Interviewer: Our target is a PRC-barrel domain-containing protein from the Parcubacteria group, possibly one domain of it. Target sequence: MVINLRKLFCLPVYTESGKKLGKVFDLELDVDSHTVVRYLVRSNFLSVKYLLVQSNSIKAIKEDKIIVEDSVEKISSVETSPGMVLEE
The binder is a minibinder of 94 residues. Starting design: NLELASQYPRIVKVILARRVDEKGDRFLYDFVLFERELEDGKKEYLIYLIVVRIRPSGRVTVKEKMEEHTEEELEEVLRDLEEYIRVRGLEILN

Folding the sequences together gives this model.
């Protein structure tokens, strides 16, 4: 299955145990391999905190949702700097 | 999207805010919390944001964001809204 980014960013993210984490709002790619290495997930578009989800923690990307390992740890200290936030 | 917002007939909260950055760009924020009641009596919410950027040249851009949330998620969303305002140094107008 192939998915465009607009649709990917609409999908809710759940853990295997069913906890809703939010939605993907950005990706990080390895520029040499052109591969996605991390998915940036936040609980809502107002959140100043987000999770970095390694690509190898993705269990499935379905038409209606994304499933990640239960072992995904919250990265609570990734707060946006004032300069980066202001560019919205 | 007007179609989605039309499904949420009740306005619960409106926050108008502004800031000016170092380049002289003026930013106006309109946060609106909409509510609807489901058939089982539970409530759902739509958080809606319009950001208007006015450049010194007079050029204007408008960005719109909206997101549906359950009643159970609302407390977290409202805390995130408060932090969003604080981190950006927004001046509340109302």
């Amino acid at each position: 299955m192939v998915i465009n980014l607009r649709k990917l960013f609409c999908l809710p993210v759940y853990t295997e145990s069913g906890k809703k984490l939010g939605k993907v709002f950005d990706l990080e790619l390895d520029v040499d391999s052109h591969t996605v290495v991390r998915y940036l997930v936040r609980s809502n578009f107002l959140s100043v905190k987000y999770l970095l989800v390694q690509s190898n923690s993705i269990k499935a990307i379905k038409e209606d949702k994304i499933i990640v390992e239960d072992s995904v740890e919250k990265i609570s200290s990734v707060e946006t700097s004032p300069g980066m936030v202001l560019e919205e | 999207n007007l179609e989605l917002a039309s499904q949420y007939p009740r306005i619960v909260k409106v926050i108008l805010a502004r800031r000016v950055d170092e380049k002289g760009d003026r930013f106006l924020y309109d946060f609106v919390l909409f509510e609807r009641e489901l058939e089982d009596g539970k409530k759902e919410y739509l958080i809606y944001l319009i950001v208007v950027r006015i450049r010194p040249s007079g050029r204007v851009t408008v960005k719109e964001k909206m997101e549906e949330h359950t009643e159970e998620e609302l407390e977290e969303v409202l805390r995130d809204l408060e932090e969003y305002i604080r981190v950006r140094g927004l001046e509340i107008l109302n």
How does it sit?

Designer: Structures and binding effects here are all computational predictions; nothing was measured. In the model, the binder lays strands 2 to 4 and helix 2 against the target's loop N44 to V48 and its C-terminal tail. Binder I47, L49 and K65 cover target F45, while E67 packs on N44 and F45 and hydrogen-bonds to F45's backbone. On helix 2, L81 and Y84 join strand residue F31 on L46, and E83 and V87 cover V48. The helix also has polar contacts: E73 with K20, E76 with S43, D80 with N44, and R88 with E88.

Interviewer: The first candidate carries M66->P, on strand 4. What happens?

Designer: It is predicted to bind about as well as the starting design, which remains the incumbent. M66 only grazes target F45, and P66 has no lasting contact. The side chain was probably contributing little.

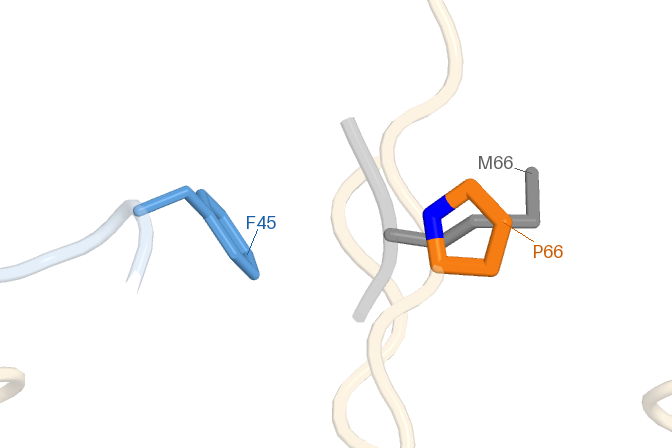
Close-up of M66->P beside target F45, with the old side chain gray, the new one orange and the target's residue blue. Here and below, any dashes link polar atoms that lie close in one sampled model; a bond that most other predictions lack is treated as absent in the text.

Interviewer: Next, D80->Q on helix 2, facing the loop.

Designer: That candidate is predicted to bind worse, so the incumbent stays. Q80 keeps the hydrogen bond to target N44 but loses D80's packing on N44, L46 and S47. Polar contacts from E67, E73 and E76 disappear too. The longer side chain may fit this spot less well.

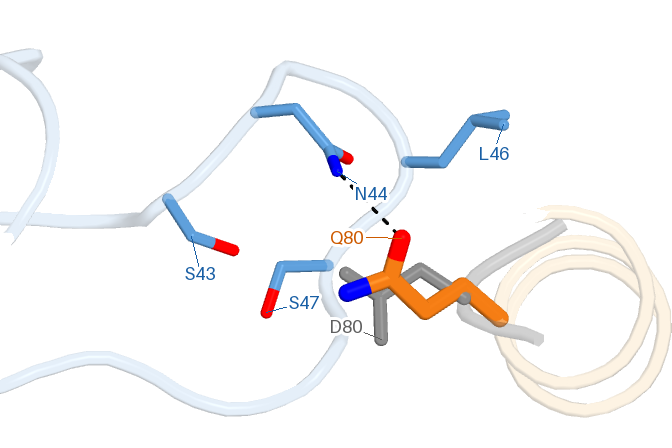
Close-up of D80->Q with target S43, N44, L46 and S47.

Interviewer: Now three mutations together: R19->K on strand 1, and M66->Q and E67->R on strand 4.

Designer: The trio is predicted to bind far worse and is dropped. The model no longer settles on a trustworthy pose, so there are no new contacts to read. In the incumbent, R19 has no lasting contact and M66 has little, whereas E67 holds N44 and F45. Reversing E67's charge is a plausible cause, but this candidate can't isolate it.

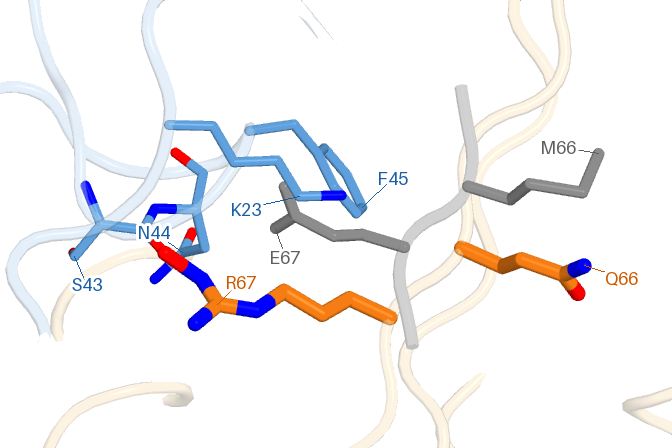
Close-up of E67->R and M66->Q with target K23, S43, N44 and F45.

Interviewer: Y84->N, on helix 2?

Designer: No real change: it is predicted to bind about equally well, and the incumbent stands. Y84 packs on target L46. N84 instead hydrogen-bonds to L46's backbone and packs on V48, while V77 gains packing on N44. The new polar contact may offset the lost aromatic surface.

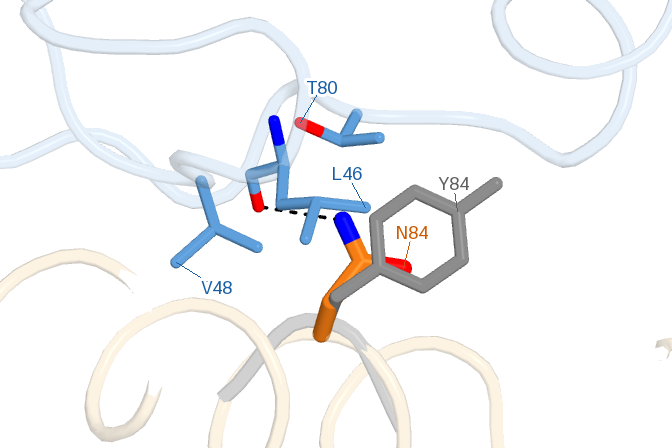
Close-up of Y84->N with target L46, V48 and T80, the old binder laid onto the new pose.

Interviewer: Back to strand 4, with E67->H alone.

Designer: This one is predicted to bind far worse, so it goes no further. E67 packs on N44 and F45 and bonds to F45's backbone; with H67, the prediction offers no reliable pose. As the only mutation, it ties the loss to this position. Histidine probably can't replace the acid's negative charge here.

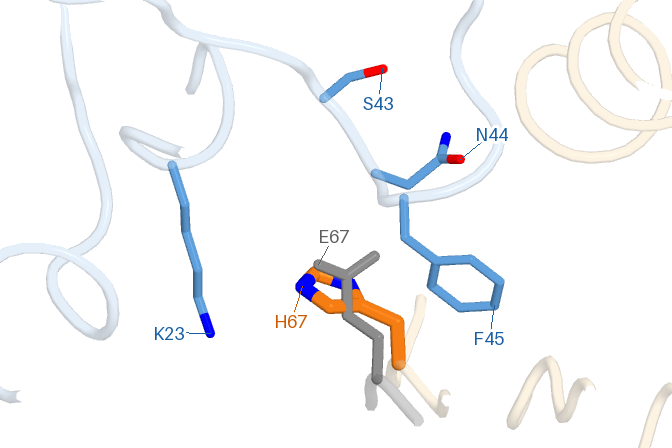
Close-up of E67->H with target K23, S43, N44 and F45.

Interviewer: Another trio: L49->N on strand 3, with V77->H and E83->I on helix 2.

Designer: It is predicted to bind far worse, and the incumbent is kept. L49 covers F45, V77 lightly touches N44 and L46, and E83 packs on V48. No dependable pose survives the three changes. Putting polar asparagine over aromatic F45 may hurt, but the blame can't be divided.

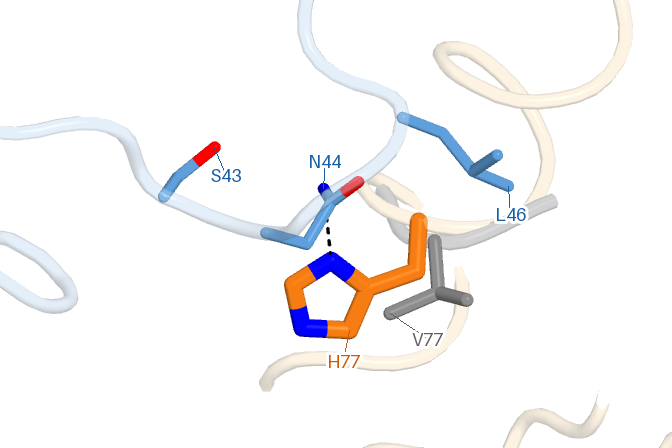
Close-up of V77->H with target S43, N44 and L46.

Interviewer: What about I47->A and I50->Y, both on strand 3?

Designer: The pair is predicted to bind about the same, so the incumbent holds its place. A47 still packs on F45 despite its smaller side chain, and residue 50 has no steady target contact either way. D80 gains a hydrogen bond to S47. Some contact with F45 evidently survives the trimming.

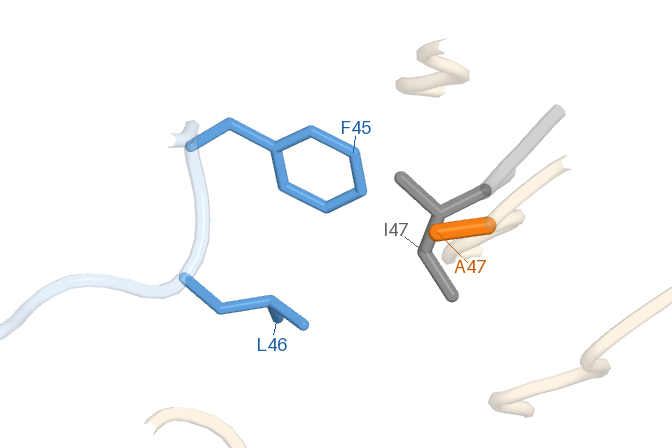
Close-up of I47->A with target F45 and L46.

Interviewer: Then I15->V on strand 1 with L49->K on strand 3.

Designer: This candidate is predicted to bind better and becomes the incumbent, carrying both mutations. Residue 15 touches nothing on the target before or after. K49 keeps the packing on F45 and adds a hydrogen bond to the backbone of E88. Lysine's positive charge also plausibly suits the acidic tail, though the pair was tested together.

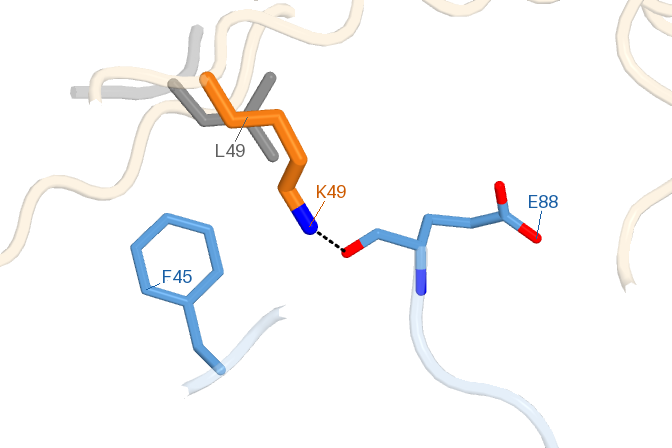
Close-up of L49->K with target F45 and E88.

Interviewer: On that background, F31->D on strand 2, plus E83->L and R86->W on helix 2?

Designer: They are predicted to bind far worse together, and the incumbent is unchanged. It has F31 on L46, E83 on V48 and R86 in a salt bridge with E79; the new candidate has no pose to trust. A charged D31 is a poor match for greasy L46, and W86 cannot form the salt bridge. Either could matter.

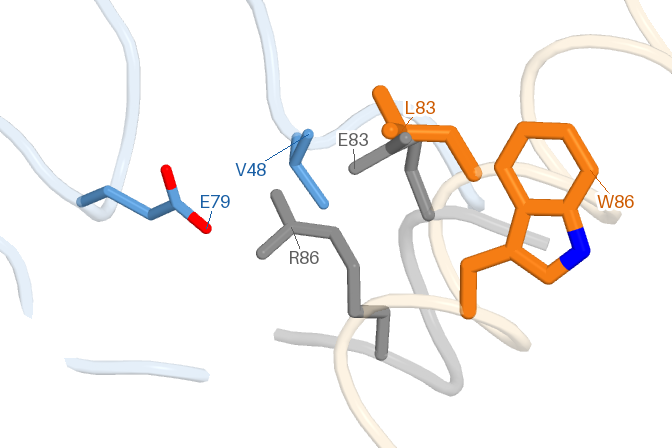
Close-up of R86->W and E83->L with target V48 and E79, the variant laid onto the earlier design's pose.

Interviewer: Position 80 again, this time D80->S.

Designer: It is predicted to bind better, and S80 is carried forward in the new incumbent. Serine keeps the hydrogen bond to N44 and the packing on L46, though it gives up packing on N44 and S47. E76 loses its bond to S43, while V77 now packs on N44. A smaller residue may give the neighbouring valine room.

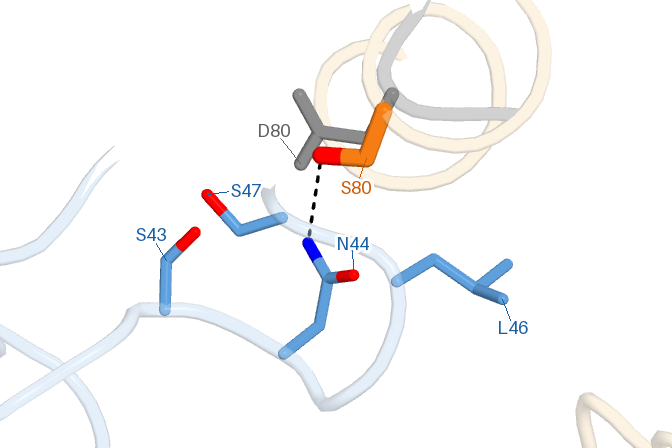
Close-up of D80->S with target S43, N44, L46 and S47.

Interviewer: Now three aromatics: E67->F on strand 4, with S80->Y and Y84->F on helix 2.

Designer: The result is predicted to bind far worse, leaving the incumbent in place. E67 bonds to F45's backbone, S80 bonds to N44, and Y84 packs on L46. The model finds no convincing arrangement for the replacements. F67 loses the acid's charge and S80->Y adds bulk, but the three effects can't be separated.

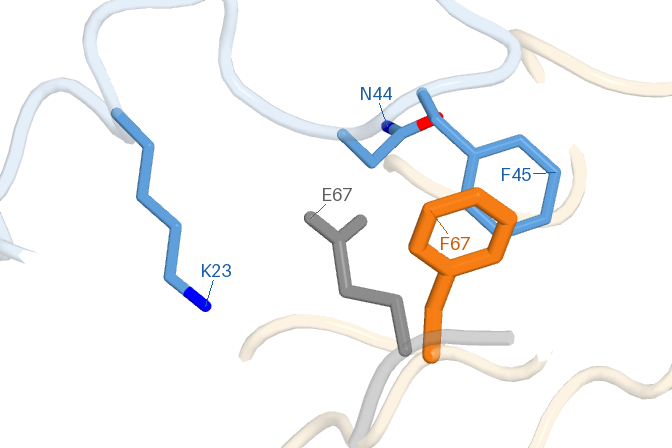
Close-up of E67->F with target K23, N44 and F45, the variant laid onto the earlier design's pose.

Interviewer: Three smaller changes next: I50->V on strand 3, M66->A on strand 4 and E83->D on helix 2.

Designer: This candidate is predicted to bind better and takes over as the incumbent with all three. Residue 50 still has no steady contact, A66 still only brushes F45, and D83 still packs on V48. Elsewhere, S80 gains packing on S47 and R86 recovers its salt bridge with E79. The contacts don't say which mutation deserves credit.

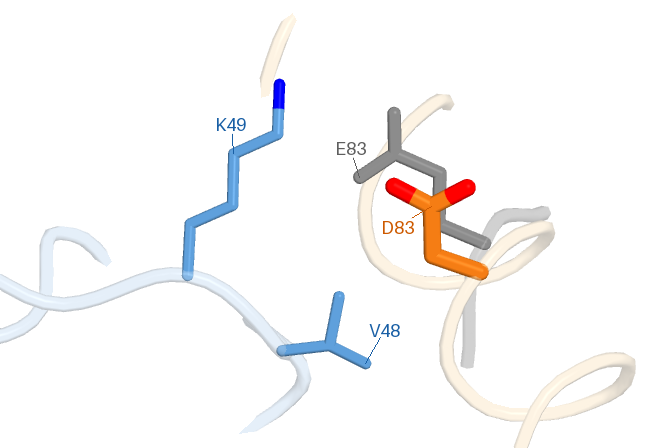
Close-up of E83->D with target V48 and K49.

Interviewer: A66->I on strand 4 with V77->Y on helix 2?

Designer: Together they are predicted to bind worse, so neither is kept. I66 touches F45 as lightly as A66 did. Y77 moves its packing from N44 to L46, while I47 loses L46, S80 loses S47 and Y84 loses a bond to E88's backbone. Tyrosine's bulk may crowd the neighbours.

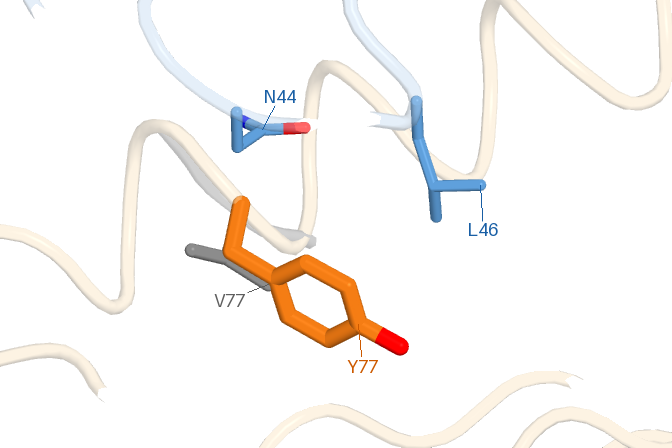
Close-up of V77->Y with target N44 and L46.

Interviewer: L81->N on helix 2, by itself.

Designer: It is predicted to bind far worse, and the incumbent stays. Both side chains pack on target L46, but the whole pose shifts. K49 and V51 lose contacts with E88, and V77 leaves N44. Polar asparagine is probably a weaker partner for greasy L46 than leucine is.

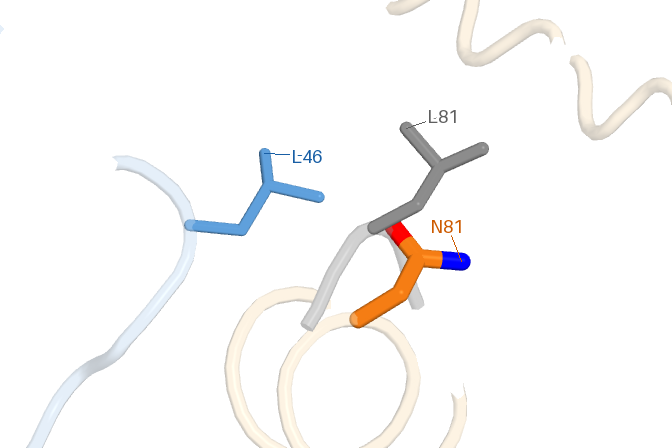
Close-up of L81->N with target L46.

Interviewer: And P9->D in a loop, V51->I on strand 3 and K65->M on strand 4?

Designer: As a set, they are predicted to bind worse, and the incumbent remains. Residue 9 has no target contact. I51 has only a faint touch on E88 where V51 packed, and K49 and Y84 lose their bonds to E88's backbone. M65 still covers F45 and removes a positive charge near target R42, yet any relief there doesn't rescue the set.

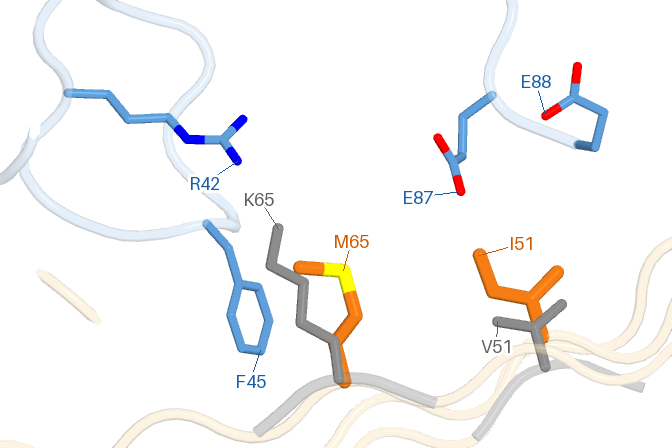
Close-up of K65->M and V51->I with target R42, F45, E87 and E88.

Interviewer: Three on helix 2: E73->R, V77->F and D83->E.

Designer: That combination is predicted to bind far worse and is rejected. E73 forms a salt bridge with K20, V77 packs on N44 and D83 packs on V48, but the altered binder yields no pose worth reading. R73 would put like charges together at K20, a likely problem, though not an isolated one.

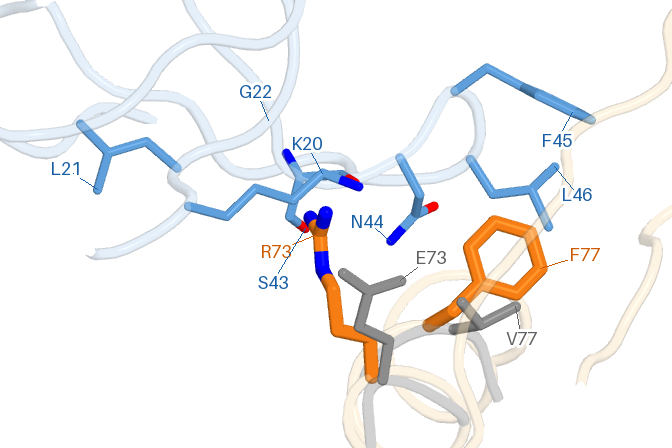
Close-up of V77->F and E73->R with target K20, L21, G22, S43, N44, F45 and L46, the variant laid onto the earlier design's pose.

Interviewer: Finally E76->R, also on helix 2.

Designer: Alone, it is predicted to bind far worse, so the incumbent survives. Both side chains only skim S43 and N44. However, V77 loses N44, S80 loses S47 and Y84 loses E88's backbone. Reversing the charge on a helix face that meets K20 may be unfavourable, but these contacts don't fully explain so large a drop.

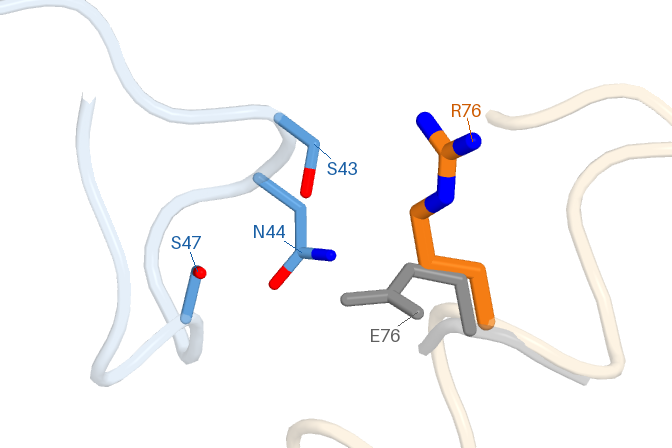
Close-up of E76->R with target S43, N44 and S47.

Interviewer: So which design ends up best?

Designer: The incumbent carrying I15->V, L49->K, I50->V, M66->A, D80->S and E83->D. It is predicted to bind far better than the starting design, with a confident modelled interface. Final sequence: NLELASQYPRIVKVVLARRVDEKGDRFLYDFVLFERELEDGKKEYLIYKVVVRIRPSGRVTVKEKAEEHTEEELEEVLRSLEDYIRVRGLEILN

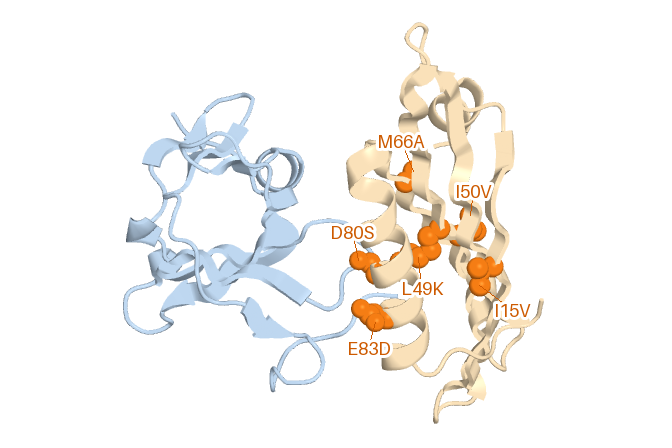
The whole final complex, with the target pale blue, the binder pale orange and the side chains that differ from the start shown as orange spheres.

Interviewer: What does this target want from a binder?

Designer: The predictions favor a greasy patch ringed by well-placed charges. On helix 2, L81 should stay leucine over L46, since asparagine alone costs a lot. Position 80 favors small serine over aspartate, and glutamine does worse. E67 should stay acidic beside F45: histidine alone fails, and the sets with arginine or phenylalanine fail too. E76 shouldn't become arginine.

Other lessons are less certain because mutations came together. Lysine at 49 looks useful, covering F45 while reaching E88's backbone. Valine at 77 looks safer than histidine, tyrosine or phenylalanine, and aspartate at 83 seems to suit V48's surroundings. Keeping E73 opposite K20 and R86 opposite E79 makes sense on charge. Position 84 tolerates asparagine, at least in the starting design, and position 66 matters little when changed to proline. Above all, avoid reversing charges or adding bulk where the helix meets the loop from N44 to V48.